# Substitutions in a minibinder against a bacterial peptidase A2 domain-containing protein

The target is a bacterial peptidase A2 domain-containing protein.

Target sequence: MKIHVREGLPFVTVALVYQGKKLELAEVLIDTGSAGTIFSSDKVASIGLVAEPHDPIHQIRGVGGYEFVFIKRINGLIMGTVEVNDFEIEIGAMDYGFGIEGIIGMDFLRQGKIIIDLERLELKEGNK

Starting binder sequence: SKKEKFEKELEEFLKNAKSEEVVQRFFYSYIARTMQLNSKIENFIKDNPELSEEEKLKEIKKMIDKFYEQMDKVLDYYEEEDAKQ

Modelled complex:
Amino acid sequence: MKIHVREGLPFVTVALVYQGKKLELAEVLIDTGSAGTIFSSDKVASIGLVAEPHDPIHQIRGVGGYEFVFIKRINGLIMGTVEVNDFEIEIGAMDYGFGIEGIIGMDFLRQGKIIIDLERLELKEGNK
Amino acid sequence: SKKEKFEKELEEFLKNAKSEEVVQRFFYSYIARTMQLNSKIENFIKDNPELSEEEKLKEIKKMIDKFYEQMDKVLDYYEEEDAKQ
């Protein structure tokens, strides 16, 4: 999977699979400094990733202040050849001013056994 | 305005809705999105003390307009869900 660098930051394409629908997002930031994986509420609503009464809502504290996220479990999160099934994501406003559609955090990177090759600007599945 | 368009669409949805459960699910989602918008506005004000009141209000209006554009899409989803009832 190729990384594209925008504003000095690493971006990739991912696909979310939810209830038989698939959504591709091209502007997803790789962030090893984030514990969780989060997507834009505006970008994911089209495949039914909207807050429902059974969904947990958490207030999280970021560098710029508090924000609310709701928690969804999706059928799959796909990044290149790597797929993690039955995966938990956060959904928030995600307005950071750079057209960021989501953030891949340490939870996905570890579960997907991802190697980040910054010399070649590639993401690889480890031991494959 | 984006708000007025949304409010008209919401009125039509409520007139035609078949399922009280779907209506309740919509309002839950609307409340969640409103909480996200409020935090975004608060963070913007806190992060930009150098902006004039006029400049801040202009940006907040843009955030509100975008919020209602997205709420139309959320409403469309629940209209489809109600149609399955």
């Amino acid at each position: 999977m190729k990384i594209h660098v925008r504003e000095g930051l690493p971006f990739v394409t991912v696909a979310l699979v939810y209830q038989g629908k698939k959504l591709e997002l091209a502007e997803v930031l790789i962030d090893t400094g984030s514990a969780g994986t989060i997507f834009s509420s505006d970008k994911v609503a089209s495949i039914g990733l909207v807050a429902e009464p059974h969904d947990p809502i958490h207030q999280i504290r970021g560098v710029g202040g508090y924000e609310f996220v709701f928690i969804k479990r999706i059928n799959g999160l796909i990044m290149g050849t790597v797929e993690v099934n039955d995966f938990e994501i956060e959904i928030g406003a995600m307005d950071y001013g750079f057209g960021i559609e989501g953030i891949i955090g340490m939870d996905f990177l570890r579960q997907g056994k991802i190697i980040i090759d910054l010399e070649r600007l590639e993401l690889k599945e480890g031991n494959k | 305005s984006k708000k007025e368009k949304f409010e008209k669409e919401l009125e039509e949805f409520l007139k035609n809705a078949k399922s009280e459960e779907v209506v309740q699910r919509f309002f839950y989602s609307y409340i969640a999105r409103t909480m996200q918008l409020n935090s975004k506005i608060e963070n913007f004000i806190k992060d930009n003390p150098e902006l004039s009141e006029e400049e801040k209000l202009k940006e907040i209006k843009k955030m509100i307009d975008k919020f209602y554009e997205q709420m139309d899409k959320v409403l469309d989803y629940y209209e489809e869900e109600d149609a399955k009832q």

All structures and binding effects described here are computed predictions, not experimental measurements.

## Design 1: M35L/D47N

True or false: M35L/D47N, in the binder's second helix, would boost its predicted affinity for the target.

Result: True, predicted affinity goes up, and both substitutions are carried forward. Binder L35 rests against target F68, as methionine does. Binder D47 only grazes target G64, whereas N47 hydrogen-bonds to its backbone, and binder N43 also settles against G64. An amide can donate a hydrogen bond where a carboxylate cannot, which may help, though neither substitution is tested alone.

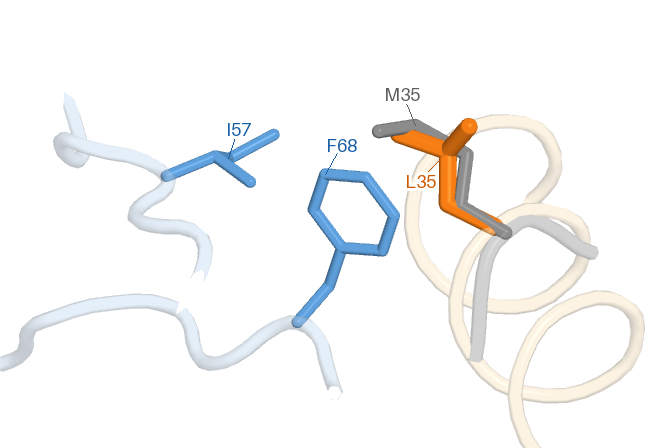
M35L beside target I57 and F68, with the old side chain gray, the new one orange and target residues blue. The close-ups each come from a single predicted structure, whose polar contacts are dashed; the discussion ignores those that don't recur across predictions.

## Design 2: R33Y/L35M

Is the R33Y/L35M variant predicted to bind more tightly than the best design so far?

Result: No, less tightly in the model. In helix 2, binder R33 hydrogen-bonds to the backbone of target S41 and forms a salt bridge with target D42. Tyrosine bonds to the backbone of target A51 instead, while the restored methionine meets target E67 rather than F68. The binder docks differently, so the loss is hard to assign to either side chain.

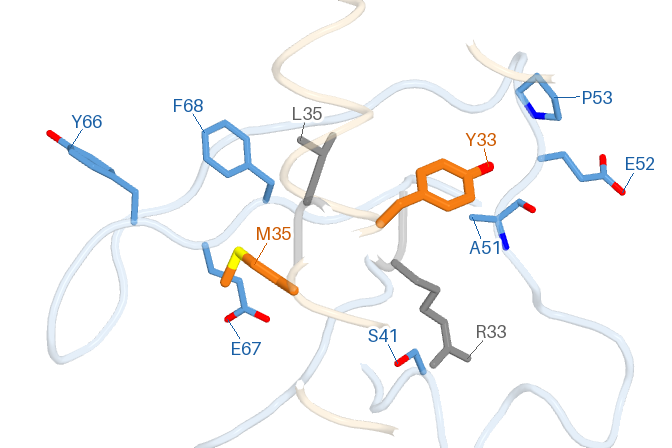
R33Y/L35M with target S41, A51, E67 and F68.

## Design 3: Y28V/S39V

If Y28V/S39V were made in helix 2, would predicted binding suffer?

Result: Yes, predicted binding would suffer badly. Binder Y28 lies against target A51, E52, P53 and I57 and hydrogen-bonds to the backbone of D55, while binder S39 only skims target Y66, E67 and F68. The variant cannot be placed reliably, so its contacts are unknown. Valine is probably too short to replace the ring, and its branched shape is less favorable in a helix.

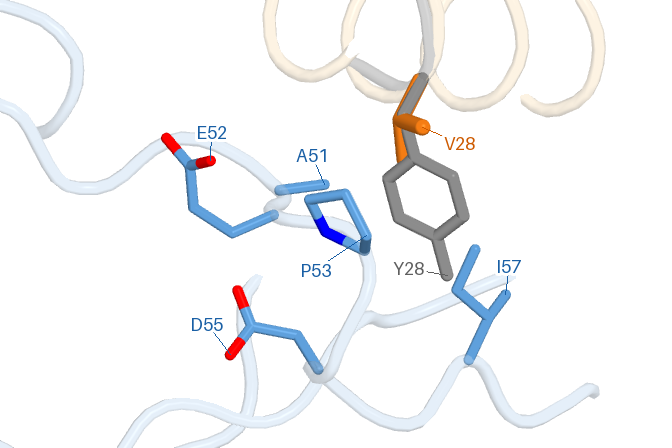
Y28V laid onto the earlier design's pose, near target A51, E52, P53, D55 and I57.

## Design 4: Y28A/R33K

True or false: Y28A/R33K would raise the binder's computed affinity.

Result: False; computed affinity drops sharply, and again no dependable docking emerges. Alanine removes the ring that covers the target around P53. Lysine keeps the charge that binder R33 offers target D42, but has fewer ways to hydrogen-bond. Losing binder Y28 is the common thread with Design 3, which suggests that the ring matters.

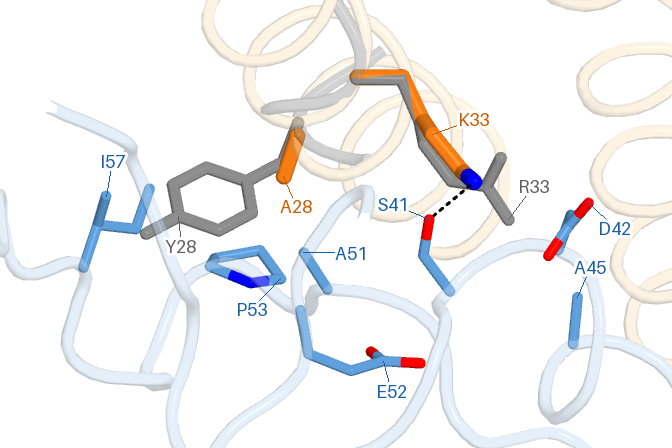
Y28A/R33K with target S41, D42, A51, E52 and P53.

## Design 5: A32V/Y68F

Does the A32V/Y68F variant bind more tightly in the model than the best design so far?

Result: Yes, it is predicted to bind more tightly, and both substitutions stay. In helix 2, binder A32 hardly reaches target A51 and I57, whereas valine packs against A51. Binder position 68, in helix 3, has no lasting target contact with either ring. Better filling at position 32 may explain the gain, even though binder R25 loses target P53 and binder Y28 loses target D55 and I57.

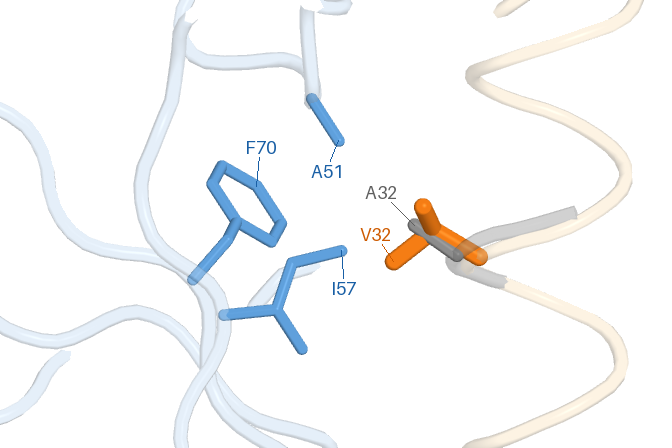
A32V with target A51, I57 and F70.

## Design 6: R33N/S39F

If R33N/S39F were made, would modelled binding suffer?

Result: Yes, modelled binding would suffer greatly. Binder N33 gives up arginine's salt bridge to target D42 and only brushes target S41. Binder F39 keeps serine's contact with target Y66 and adds F68. Contacts also appear elsewhere, including a hydrogen bond from binder K73 to the backbone of target D42. The lost arginine interactions, the bulk at position 39, or both may outweigh these additions.

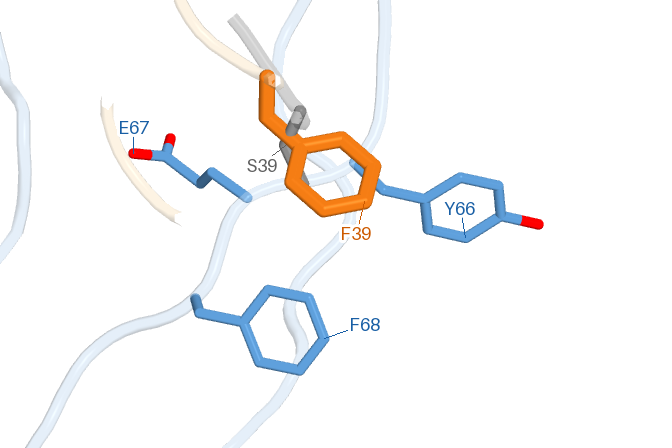
S39F with target Y66, E67 and F68.

## Design 7: Q36M/Q70E

True or false: Q36M/Q70E would increase predicted affinity.

Result: False; predicted affinity goes down. In helix 2, binder Q36 hydrogen-bonds to the backbones of target F68 and I91; methionine trades those bonds for packing against target F70 and G92. In helix 3, binder E70 still touches target D42, but now sets one negative charge beside another. That repulsion is a plausible cost, though it cannot be separated from the change at position 36.

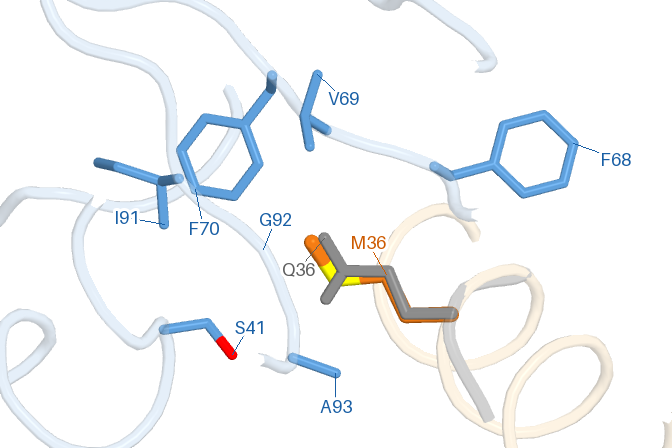
Q36M with target F68, F70, I91 and G92.

## Design 8: Y28W/S39Y

Is the Y28W/S39Y variant expected to bind more tightly than the best design so far?

Result: No, it is expected to bind less tightly. Binder W28 keeps tyrosine's contacts with target E52 and P53, swaps A51 for I57, and bonds to the E52 backbone. Binder Y39 keeps target Y66 and adds F68 and a hydrogen bond to Q59. These richer contacts do not explain the decline.

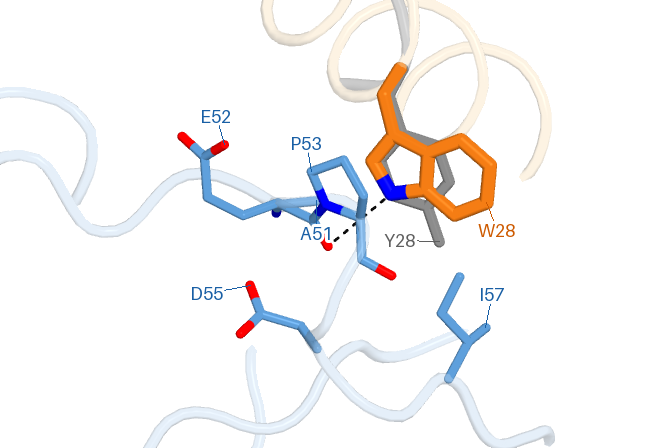
Y28W with target A51, E52, P53 and I57.

## Design 9: R25S/E42R

If R25S/E42R were made in helix 2, would computed binding suffer?

Result: Yes, computed binding would be far weaker. Binder R25 forms a salt bridge with target E52, while serine merely grazes target A51 and P53. Binder Y78 loses its hold on that glutamate too. Binder E42 touches and hydrogen-bonds to target Y66, whereas arginine finds no steady partner. Weakening two separate patches probably accounts for the size of the loss.

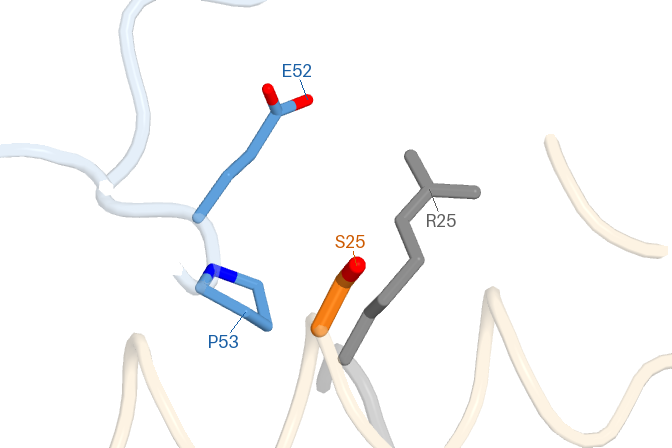
R25S with target E52 and P53.

## Design 10: I31K/S39A

True or false: I31K/S39A, in helix 2, would boost modelled affinity.

Result: True, modelled affinity rises, and the pair is carried forward. Binder position 31 makes no persistent target contact before or after. Binder A39 touches both target Y66 and F68, where serine touches only Y66. Alanine favors helices, and its methyl group may suit these aromatic neighbors, although an indirect contribution from the lysine remains possible.

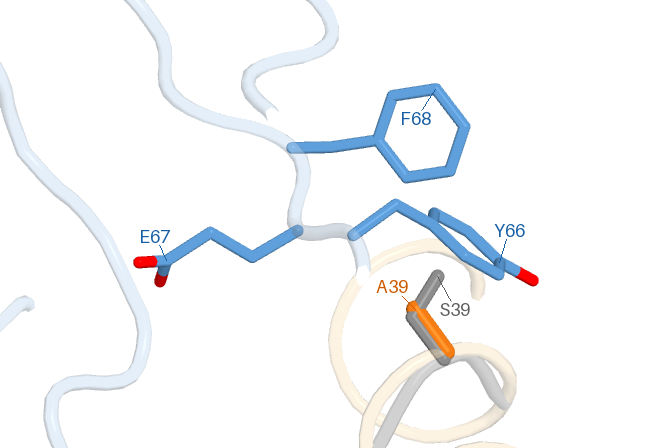
S39A with target Y66, E67 and F68.

## Design 11: R33Q/Q70L

Is the R33Q/Q70L variant predicted to hold the target more tightly than the best design so far?

Result: Yes, more tightly in the model, so both substitutions are kept. Binder Q33 loses the salt bridge to target D42 and only skims S41 and F70, but binder L70 covers target S41 as well as D42. Binder S29 gains a hydrogen bond to the backbone of target A51, and binder Q36 gains one to target S41. The arginine is evidently replaceable here, perhaps because these neighbors compensate.

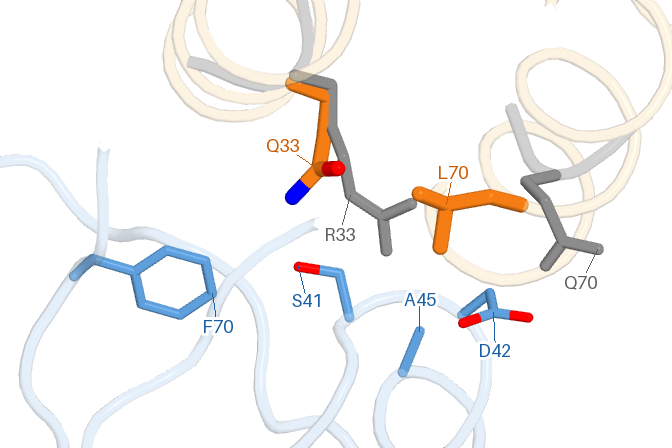
R33Q/Q70L with target S41, D42, A45 and F70.

## Design 12: R25N/S29Q/V74Y

If R25N/S29Q/V74Y were made, would predicted binding suffer?

Result: Yes, predicted binding would suffer severely. Binder N25 loses the salt bridge to target E52, and binder Y78 loses its hydrogen bond to the same residue. Binder Q29 keeps the backbone bond to target A51 and adds packing. In helix 3, binder Y74 keeps valine's contact with target V50 and reaches A45 and S41. As in Design 9, loosening the grip on target E52 may be costly, though the added bulk could also hurt.

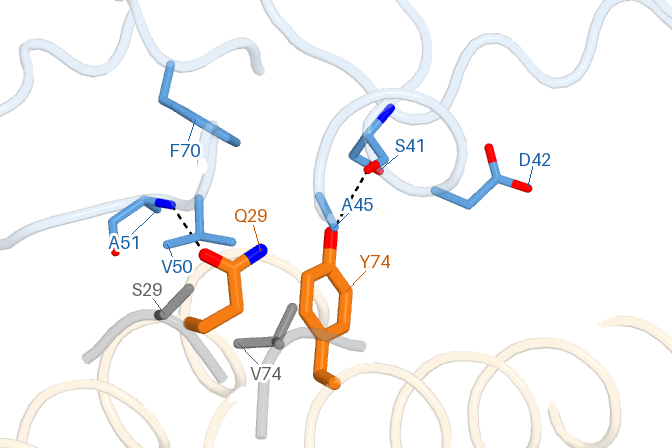
S29Q/V74Y with target S41, A45, V50 and A51.

## Design 13: V32S/Y78Q

True or false: V32S/Y78Q would improve computed affinity.

Result: False; computed affinity falls steeply. Binder S32 barely reaches target A51, which valine packs against. In helix 3, binder Y78 lies on target V50 and E52 and hydrogen-bonds to E52, whereas glutamine only brushes V50. The salt bridge from binder R25 to target E52 also disappears. Smaller polar side chains seem to leave this loop poorly covered.

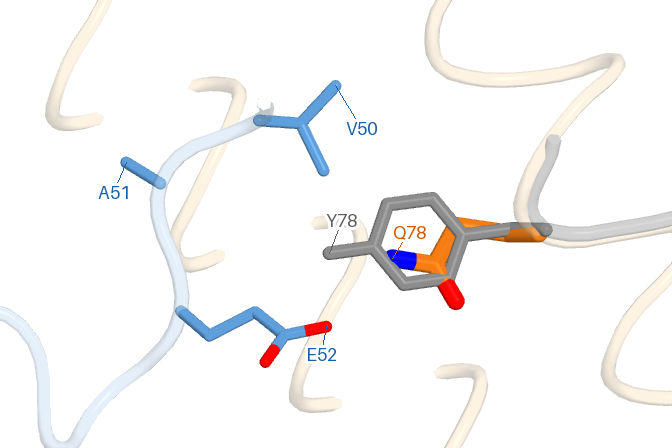
Y78Q with target V50, A51 and E52.

## Design 14: Q36I/E59T/Y78F

Does the Q36I/E59T/Y78F variant bind more tightly in the model than the best design so far?

Result: Yes, it is predicted to bind more tightly, and all three substitutions are retained. Binder I36 gives up glutamine's hydrogen bonds but adds target F70 to its packing against F68, G92 and A93, while binder Q33 now bonds to target S41. Binder F78 still covers target V50 and E52 without the hydroxyl. Binder position 59, in helix 3, has no steady contact either way. A nonpolar fit at position 36 is a plausible, though unisolated, source of the gain.

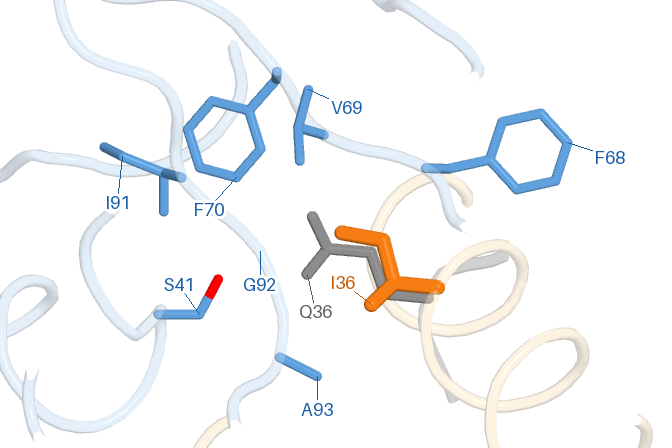
Q36I with target F68, F70, G92 and A93.

## Design 15: I36V/L70R

If I36V/L70R were made, would modelled binding suffer?

Result: Yes, modelled binding would be much weaker. One carbon smaller than isoleucine, binder V36 only grazes target F68 and A93. Binder R70 stays against target D42, leaves S41 for A93, and forms a salt bridge with D95, while binder K40 loses its bridge to target E67. The new ion pair apparently cannot make up for the lost packing and the lost bridge.

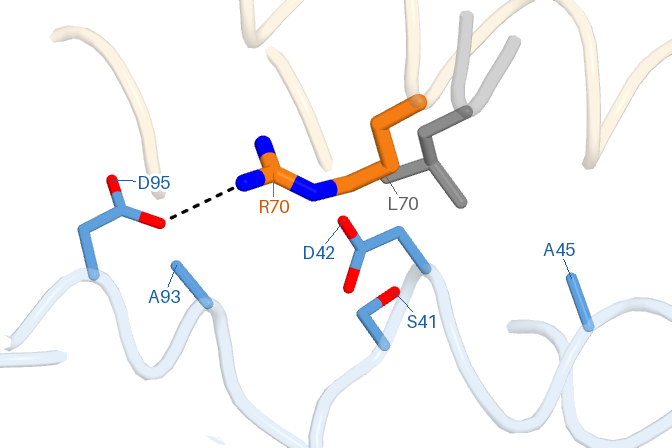
L70R with target S41, D42, A93 and D95.

## Design 16: V32M/K40H

True or false: V32M/K40H, in helix 2, would boost predicted affinity.

Result: False; predicted affinity declines. Binder M32 touches target A51 and I57, just as valine now does. Binder K40 forms a salt bridge with target E67 and bonds to the backbone of A93. Histidine hydrogen-bonds to target E67 and touches A93 and Y96, but it is shorter and mostly uncharged. The missing salt bridge is a likely cost, although methionine's flexibility may contribute.

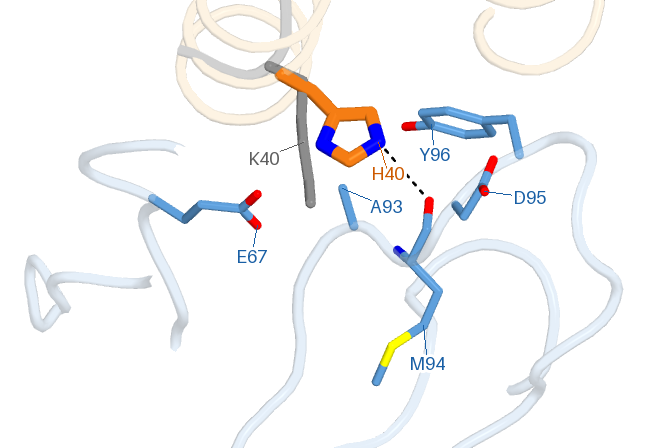
K40H with target E67, A93 and Y96.

## Design 17: L35N/K66Y/K73H

Is the L35N/K66Y/K73H variant expected to bind more tightly than the best design so far?

Result: No, it is expected to bind less tightly. Binder N35 retains little of leucine's contact with target F68. In helix 3, binder Y66 bonds to target D42, whereas lysine lies against target Y96. Binder H73 loses lysine's bond to the backbone of target D42 and only skims A45. Any of these losses could outweigh the new hydrogen bond.

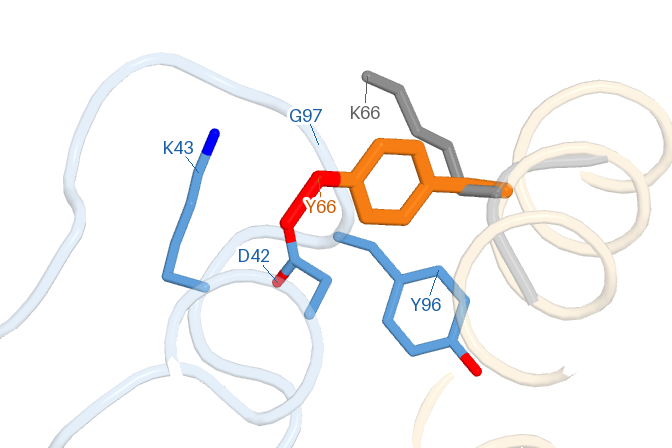
K66Y with target D42, K43, Y96 and G97.

## The substitutions carried forward

Design 14 is the best overall, with far better predicted binding than the starting binder. It carries I31K/A32V/R33Q/M35L/Q36I/S39A/D47N/E59T/Y68F/Q70L/Y78F, and its interface is modelled with confidence.

Final binder sequence: SKKEKFEKELEEFLKNAKSEEVVQRFFYSYKVQTLILNAKIENFIKNNPELSEEEKLKTIKKMIDKFFELMDKVLDYFEEEDAKQ

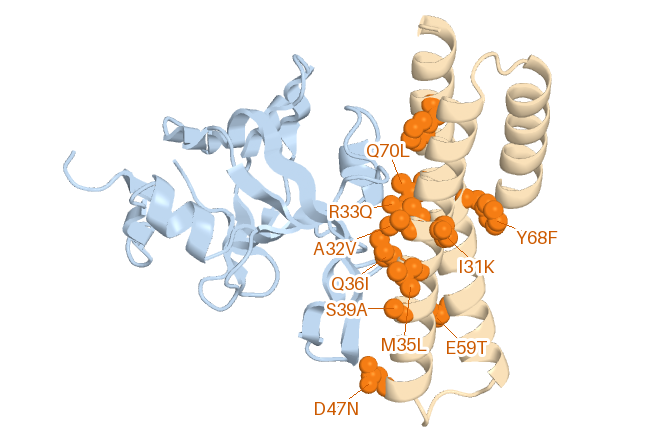
The final complex, with the target pale blue, the binder pale orange and side chains that differ from the start as orange spheres.

## What this target wants from a binder

The predictions favor an interface built on binder helices 2 and 3, with closely fitted nonpolar side chains at its center. Because substitutions always come in groups, each preference is an inference. Binder L35, I36 and a small A39 gather around target F68, with the isoleucine also reaching F70, G92 and A93. Binder V32 meets target A51 and I57, and binder L70 covers target S41 and D42. Aromatic rings at binder positions 28, 77 and 78 line the target loop from G48 to P53.

Around this center, the predictions favor long, positive side chains: binder R25 for target E52 and binder K40 for target E67. Binder S29, N43, N47 and K73 supply hydrogen bonds to the target backbone, and binder Q33 bonds to target S41.

The models argue against shrinking binder position 25, 28 or 36, putting small polar residues at 32, 35 or 78, adding a large ring at 39, or placing either glutamate or arginine at 70. Extra contacts alone do not ensure better predicted binding, and a salt bridge or hydrogen bond can sometimes be given up when nearby packing improves.